User: The target is a GIY-YIG domain-containing protein.

Target sequence: MFIVDDKCYSWSSTSHGRGKRSEIVGAGVYVIEHIATGKYLVGLSKTVSNEVDKHIAALRRNSHQNKAMLGLVQRDMDLRLLEYPVSKVSDQKALIAKIRATTEPKYLMLN

Starting nanobody, numbered sequentially along the chain: ELQLVESGGGLVQAGGSLTVSCAASGRTSFIVSMGWSRQAPGKERELVAVINFNGSIKYADTVKGRFTISRDNAKNTLYLQMNSLKPEDTAMYYCAARVVLRSRRLYWGQGTQVTVSG

In silico complex, binder last:
């Protein structure tokens, strides 16, 4: 069993309802993935869980600034949310860089 | 697919030294941490050492000061230098990796046997 501080809390928001978080995440990194296509948004925040909720609300209200993700959600609204608690900003940036580097060529980071 | 292959195990006398290696191949860019676990016959697998993506390292109390974990990112290879070996270090040593975007999934190698005589 590994001892690491970079846990990932996964939940989903679908046409059948929103899943429930097992943990509220403060400072860290988030990924918002469109399940059908594998395309995603990634970012950091001092309040990850709140930031993710804002993104979901904006996507569902058709007011989100990322027009590519808006288009995907209008066709299929199912999202997977990944929330990584990471306290140091330098570690947050390093994790985002690793996430960006590991994206399959078929699936595109939208931000 | 991510694959992990251990090597370098063998027979060594108590007090001796040995280095085991783990070569990672495939989707290695997904890896956020790597580590070593070991399992002696009839016992549960136990964590030995972990190195995280940010360079932080943790050791089990039973190996602190004797074992050193390191990695060579250019070769995608993880090492465990084992010094001052004791008969109780005898075990199958397994390499493991945790990846981004795969939640809590661990990837494991097949293991390499370390036997400490004396």
């Amino acid at each position: 069993m590994f001892i690491v501080d970079d846990k990932c809390y996964s939940w989903s928001s679908t046409s059948h309802g929103r899943g429930k978080r097992s943990e509220i995440v403060g400072a860290g990194v988030y990924v918002i993935e469109h399940i059908a296509t594998g395309k995603y948004l990634v970012g950091l925040s001092k309040t990850v869980s709140n930031e993710v909720d804002k993104h979901i609300a904006a996507l569902r209200r058709n007011s989100h600034q990322n027009k590519a993700m808006l288009g995907l959600v209008q066709r299929d609204m199912d999202l997977r949310l990944l929330e990584y608690p990471v306290s140091k900003v330098s570690d947050q940036k390093a994790l985002i860089a690793k996430i960006r580097a590991t994206t399959e060529p078929k699936y595109l980071m939208l931000n | 697919e991510l694959q992990l292959v251990e090597s370098g195990g063998g027979l060594v006398q108590a007090g001796g030294s040995l280095t085991v290696s783990c070569a990672a191949s495939g989707r290695t860019s997904f890896i956020v941490s790597m580590g070593w676990s070991r399992q002696a016959p009839g016992k549960e697998r136990e964590l030995v050492a972990v190195i995280n993506f940010n360079g932080s390292i943790k050791y089990a109390d039973t190996v602190k000061g004797r074992f050193t974990i390191s990695r060579d990112n250019a070769k995608n290879t993880l090492y465990l230098q084992m010094n001052s070996l004791k008969p109780e270090d005898t075990a199958m040593y397994y390499c493991a990796a945790r990846v981004v975007l795969r939640s809590r999934r661990l990837y494991w190698g097949q293991g390499t046997q370390v036997t400490v005589s004396g």

All structures and outcomes here are computed predictions about the interface, not measurements.

The first step changes the binder's F to M at position 53 and R to Y at position 98. F53, in CDR2, rests against target D91, A94 and L95, while R98, in CDR3, grazes target F2. Is the interaction likely to be reinforced?

Advisor: No, likely undermined. The variant has no reliable predicted placement on the target. Losing an aromatic ring against the target helix may contribute, but either substitution could be responsible.

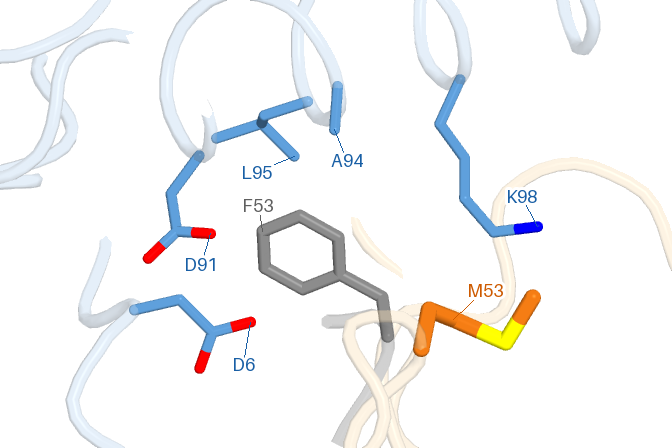
F to M at position 53, overlaid on the earlier pose near target D91, A94 and L95, with the old side chain gray, the new orange and target residues blue. Only one of the repeated predictions is pictured each time, with dashes for its possible hydrogen bonds; some don't hold up in repeat predictions, and the text doesn't count them.

User: Next come F to G at position 30, V to Y at position 32 and S to A at position 33, all in CDR1. F30 contacts target T102, V32 contacts target K98, and S33 has no steady partner. Is this likely to harm binding?

Advisor: No, likely beneficial, and it becomes the running best. G30 only brushes the target and A33 has no lasting contact, but Y32 hydrogen-bonds to target D6 and lies against Y84 and L95. Binder L101 also gains target Y40 and I99. Tyrosine's ring and hydroxyl plausibly suit this partly greasy, partly acidic patch, though its effect is not isolated.

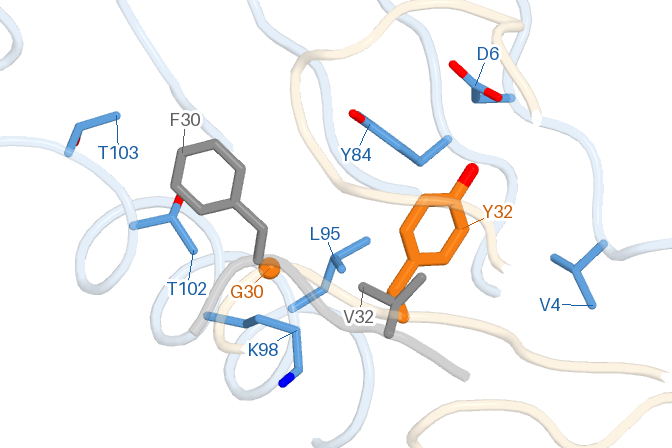
V to Y at position 32 and F to G at position 30, with target D6, Y84, L95 and T102.

User: Consider A to F at position 33, V to L at position 50 and L to F at position 106. A33 has no steady partner, V50 skims target F2 and V4, and L106 contacts target I3. Is this worth synthesizing if my goal is tighter predicted binding?

Advisor: No, it is predicted to bind far worse, and no dependable pose emerges. All three side chains grow, so crowding is a possible cause.

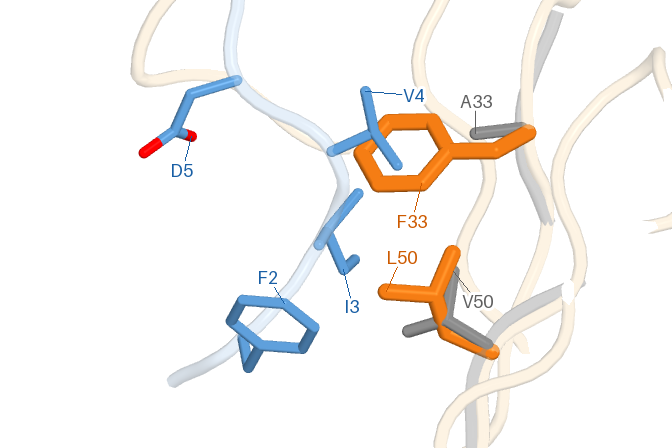
A to F at position 33 and V to L at position 50, overlaid on the earlier pose near target F2 and V4.

User: Take S to D at position 29 and Y to H at position 32. S29 has a backbone hydrogen bond with target K98, and Y32 engages target D6, Y84 and L95. Is this variant predicted to bind more strongly?

Advisor: No, it is predicted to bind much more weakly, and its placement is uncertain. Histidine may lack tyrosine's reach and hydrophobic surface, although the new charge at 29 could also matter.

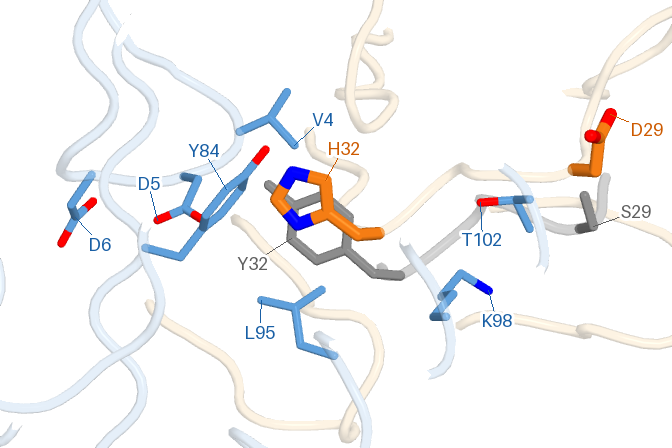
Y to H at position 32 and S to D at position 29, with target D6, Y84 and K98.

User: In CDR3, S103 sits against target C8. Claim: S to R at position 103 makes a better predicted binder than the running best. Agree or disagree?

Advisor: Disagree; it is predicted to be about equal and is not kept. R103 makes a backbone hydrogen bond with target Y107. Binder R105 gains target C8 and a salt bridge to D6, and binder L47 reaches target I3. Repulsion between R103 and nearby target K106 may offset these gains.

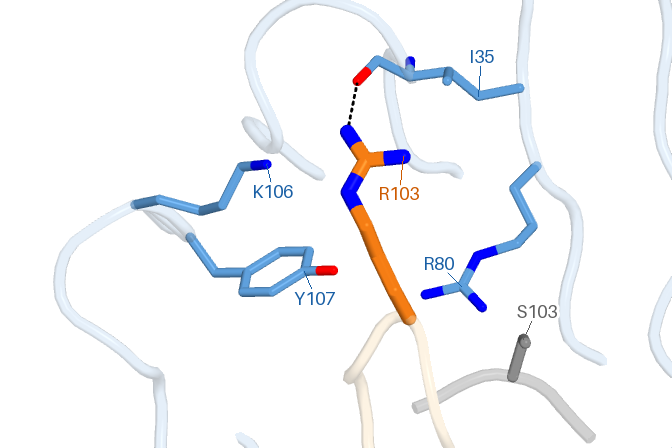
S to R at position 103 near target K106 and Y107, with the old binder overlaid on the new pose.

User: L106, also in CDR3, leans on target I3. Is L to G at position 106 likely to strengthen binding?

Advisor: No, probably neutral, so leucine stays. G106 makes no steady contact. Binder Y32 loses target L95, while binder L101 trades target Y40 for a backbone hydrogen bond with R80. The contact with target I3 seems dispensable.

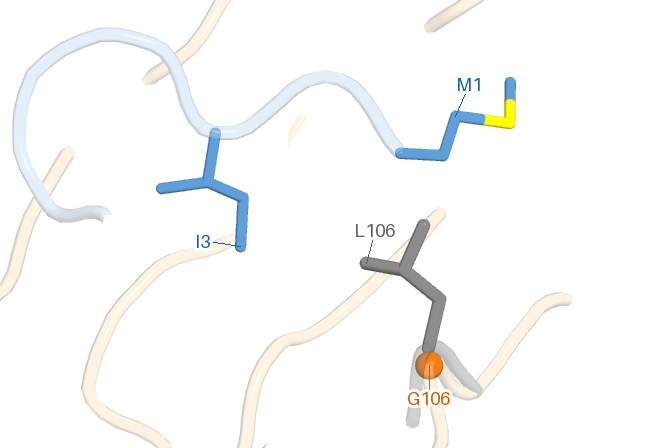
L to G at position 106, with target M1 and I3.

User: Binder V50 lightly touches target F2 and V4. Is the interaction likely to be reinforced by V to A at position 50?

Advisor: No, likely left as is, and valine stays. A50 still grazes target V4. Trimming such a marginal contact presumably costs little.

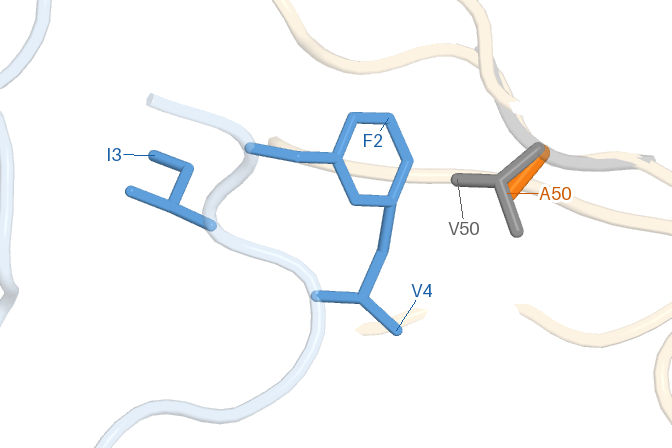
V to A at position 50, with target F2, I3 and V4.

User: Now R to K at position 98 and L to K at position 101. In the running best, R98 forms salt bridges with target D5 and D6. L101 nestles against target V31, Y40 and I99, with a backbone hydrogen bond to Y84. Is the pair likely to be harmful?

Advisor: Yes, likely very harmful, with no trustworthy pose. A charge at 101 probably suits that hydrophobic patch poorly, and lysine at 98 may not bridge both aspartates as arginine does. The two effects cannot be separated.

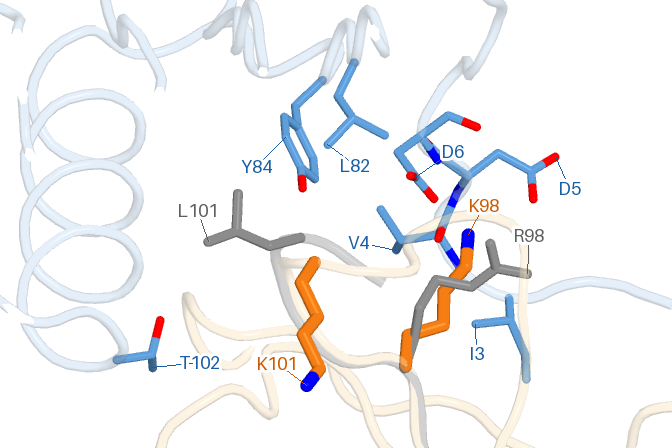
L to K at position 101 and R to K at position 98, overlaid on the earlier pose near target D5, D6 and Y84.

User: Back to binder S103, which touches target C8. Is S to N at position 103 worth synthesizing for tighter predicted binding?

Advisor: Probably not; predicted binding looks unchanged, so serine stays. N103 merely brushes target L82, suggesting that neither small polar residue contributes much.

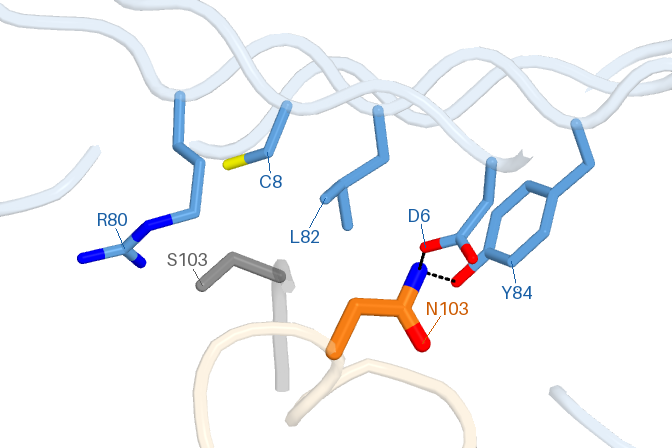
S to N at position 103, with target C8, R80 and L82.

User: What about L to D at position 106, replacing the leucine that meets target I3? Is this variant predicted to bind more strongly?

Advisor: Yes, it appears to, and it becomes the running best. D106 only skims target F2. Binder R105 gains target C8, while binder L101 loses its backbone hydrogen bond with target Y84. These contacts do not clearly explain the gain.

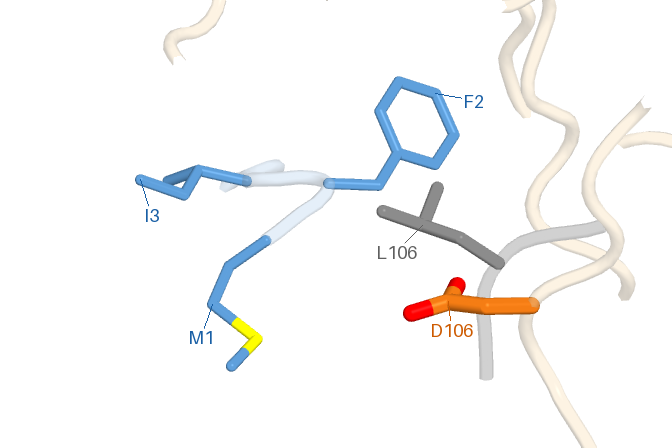
L to D at position 106, with target M1, F2 and I3.

User: Binder M34 and A97 both graze target F2. Claim: M to L at position 34 with A to R at position 97 beats the running best. Agree or disagree?

Advisor: Disagree; it is predicted to bind far worse and cannot be placed reliably. These positions usually help support a nanobody's loops, so the substitutions may disturb the shape of the binding surface.

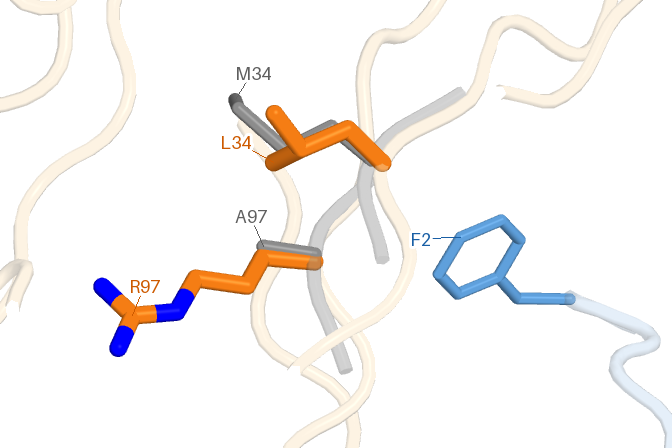
M to L at position 34 and A to R at position 97, overlaid on the earlier pose near target F2.

User: This step combines Y to V at position 32, N to T at position 52 and D to V at position 106. Y32 now contacts target V4, D6, Y84 and L95 and hydrogen-bonds to D5. N52 has no steady partner, and D106 skims target F2. Is this likely to strengthen binding?

Advisor: No, it probably weakens it greatly, leaving no convincing pose. Removing the well-connected tyrosine is a plausible cause, but the other substitutions may share the blame.

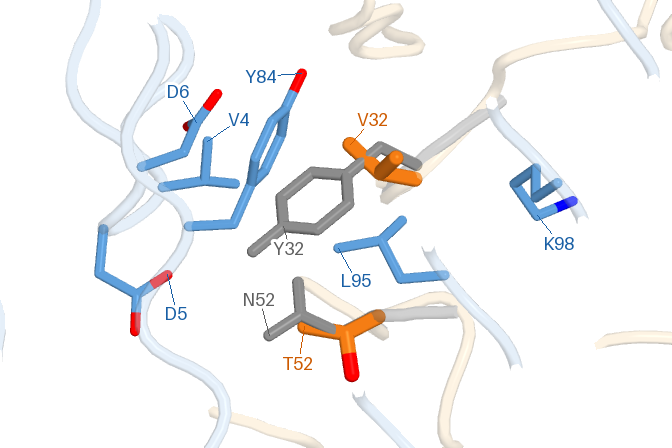
Y to V at position 32 and N to T at position 52, overlaid on the earlier pose near target D5, Y84 and L95.

User: Next are S to D at position 29, I to Y at position 31 and R to Y at position 102. S29 and I31 make backbone hydrogen bonds with target K98, and R102 just reaches target R80. Is the interaction likely to be reinforced?

Advisor: No, likely severely undermined, with no reliable pose to inspect. Backbone bonds depend on loop shape, which the CDR1 substitutions might alter. Both variants carrying D29 fare badly, but neither tests it alone.

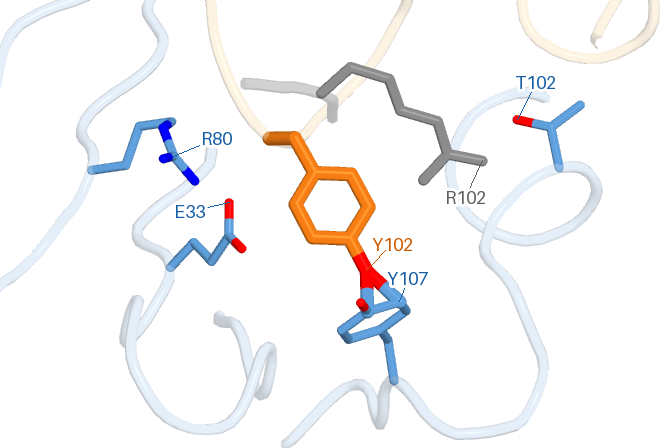
R to Y at position 102, with target E33, R80 and Y107.

User: Binder A96 sits against target F2. Is A to K at position 96 likely to be harmful to binding?

Advisor: Yes, likely harmful. The pose shifts and K96 finds no steady partner. Binder R98 loses its packing against target F2 and V4, and binder W108 loses target M1, although binder V100 gains target K98. A long, charged side chain probably fits poorly where alanine meets the aromatic ring.

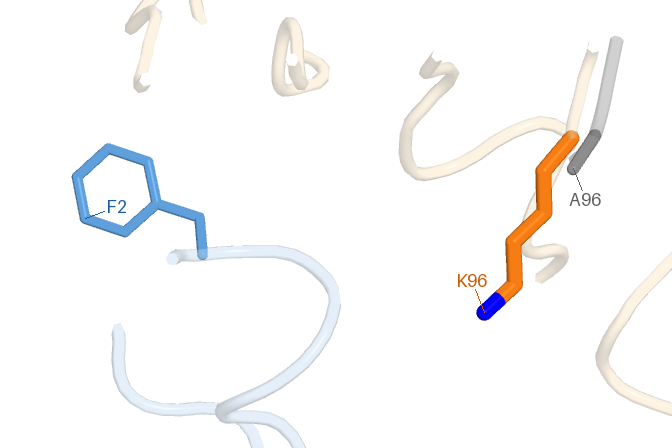
A to K at position 96, with target F2.

User: Consider Y to V at position 32 and D to V at position 106, leaving N52 alone. Y32 spans target V4, D5, D6, Y84 and L95, and D106 brushes target F2. Is this worth synthesizing if I want a variant predicted to bind more tightly?

Advisor: No, it is expected to bind far worse. V32 reaches only target L95 and K98, and V106 has no steady contact. Binder F53 loses target D91, though binder R27 gains a salt bridge with target E104. Since position 106 accepts leucine, glycine and aspartate, losing tyrosine's reach is the likelier cause, though this is not isolated.

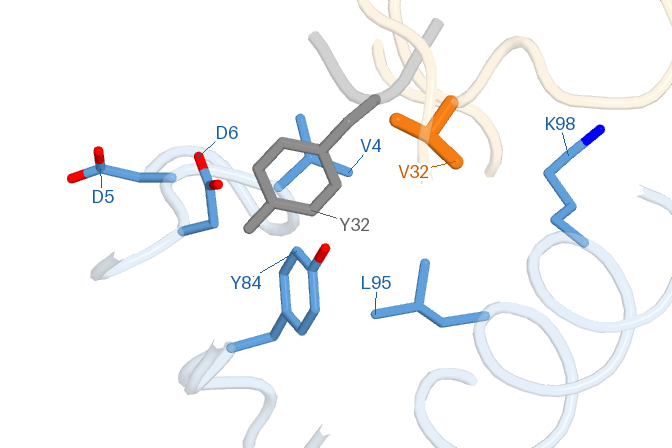
Y to V at position 32, with target D5, D6, Y84, L95 and K98.

User: Now N to R at position 52 with S to R at position 103. N52 lacks a steady contact, and S103 now grazes target R80. Is this variant predicted to bind more strongly?

Advisor: Yes, it appears to, and both substitutions join the running best. R52 lies against target D5, forms a salt bridge with it and hydrogen-bonds to the backbone of target P85. R103 again makes a backbone hydrogen bond with target Y107, near the like-charged K106, and binder R27 pairs with target E104. R103 alone looks neutral in an earlier background, so R52's charge pairing probably drives the gain.

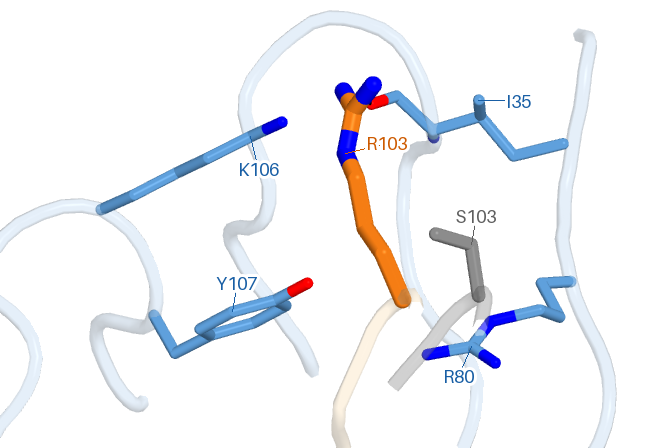
S to R at position 103, with target R80, K106 and Y107.

User: Binder I31 has a backbone hydrogen bond with target K98, and binder V50 now rests on target F2. Claim: I to L at position 31 with V to Y at position 50 improves on the running best. Agree or disagree?

Advisor: Disagree; it is expected to bind far worse, and no credible pose emerges. Tyrosine may crowd target F2. That would fit alanine being tolerated at 50 and the variant with leucine there faring badly, but L31 may also contribute.

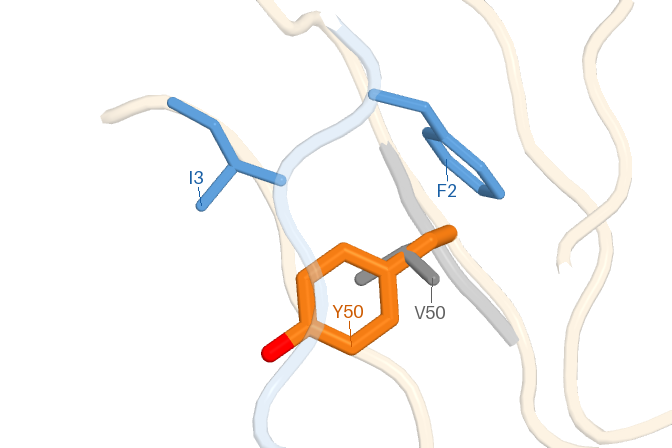
V to Y at position 50, overlaid on the earlier pose near target F2 and I3.

User: Which design is best overall, and what does this target want from a binder?

Advisor: The best carries G30, Y32, A33, R52, R103 and D106. It is predicted to bind far better than the start, with a confidently modelled interface.

Its sequence: ELQLVESGGGLVQAGGSLTVSCAASGRTSGIYAMGWSRQAPGKERELVAVIRFNGSIKYADTVKGRFTISRDNAKNTLYLQMNSLKPEDTAMYYCAARVVLRRRRDYWGQGTQVTVSG

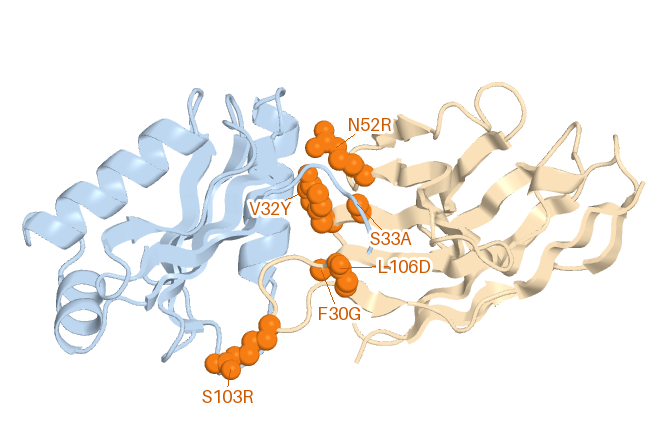
The whole final complex, with the target pale blue, the binder pale orange and side chains that differ from the start as orange spheres.

The predictions favor tyrosine at binder position 32, its ring against target Y84 and L95, with a hydrogen bond to D5. They also favor arginines facing the target's acids: R52 with D5, R98 and R105 with D6, and R27 and R102 with E104.

Hydrophobic binder residues complete the surface. F53 meets target V86 and L95, V100 meets target Y84 and I99, and L101 meets target Y40 and Y107. Around target F2, the binder's compact A96 and V50 sit alongside framework L47 and W108. Binder S29 and I31 hold target K98 through backbone hydrogen bonds, so that loop's shape seems worth preserving. Binder positions 103 and 106 are more permissive, with aspartate favored at 106 for unclear reasons.

The predictions argue against lysine at binder position 96. Less certainly, because those substitutions come in combinations, they discourage shrinking Y32, adding bulk at 33, 50 or 97, and placing a charge at 29 or 101.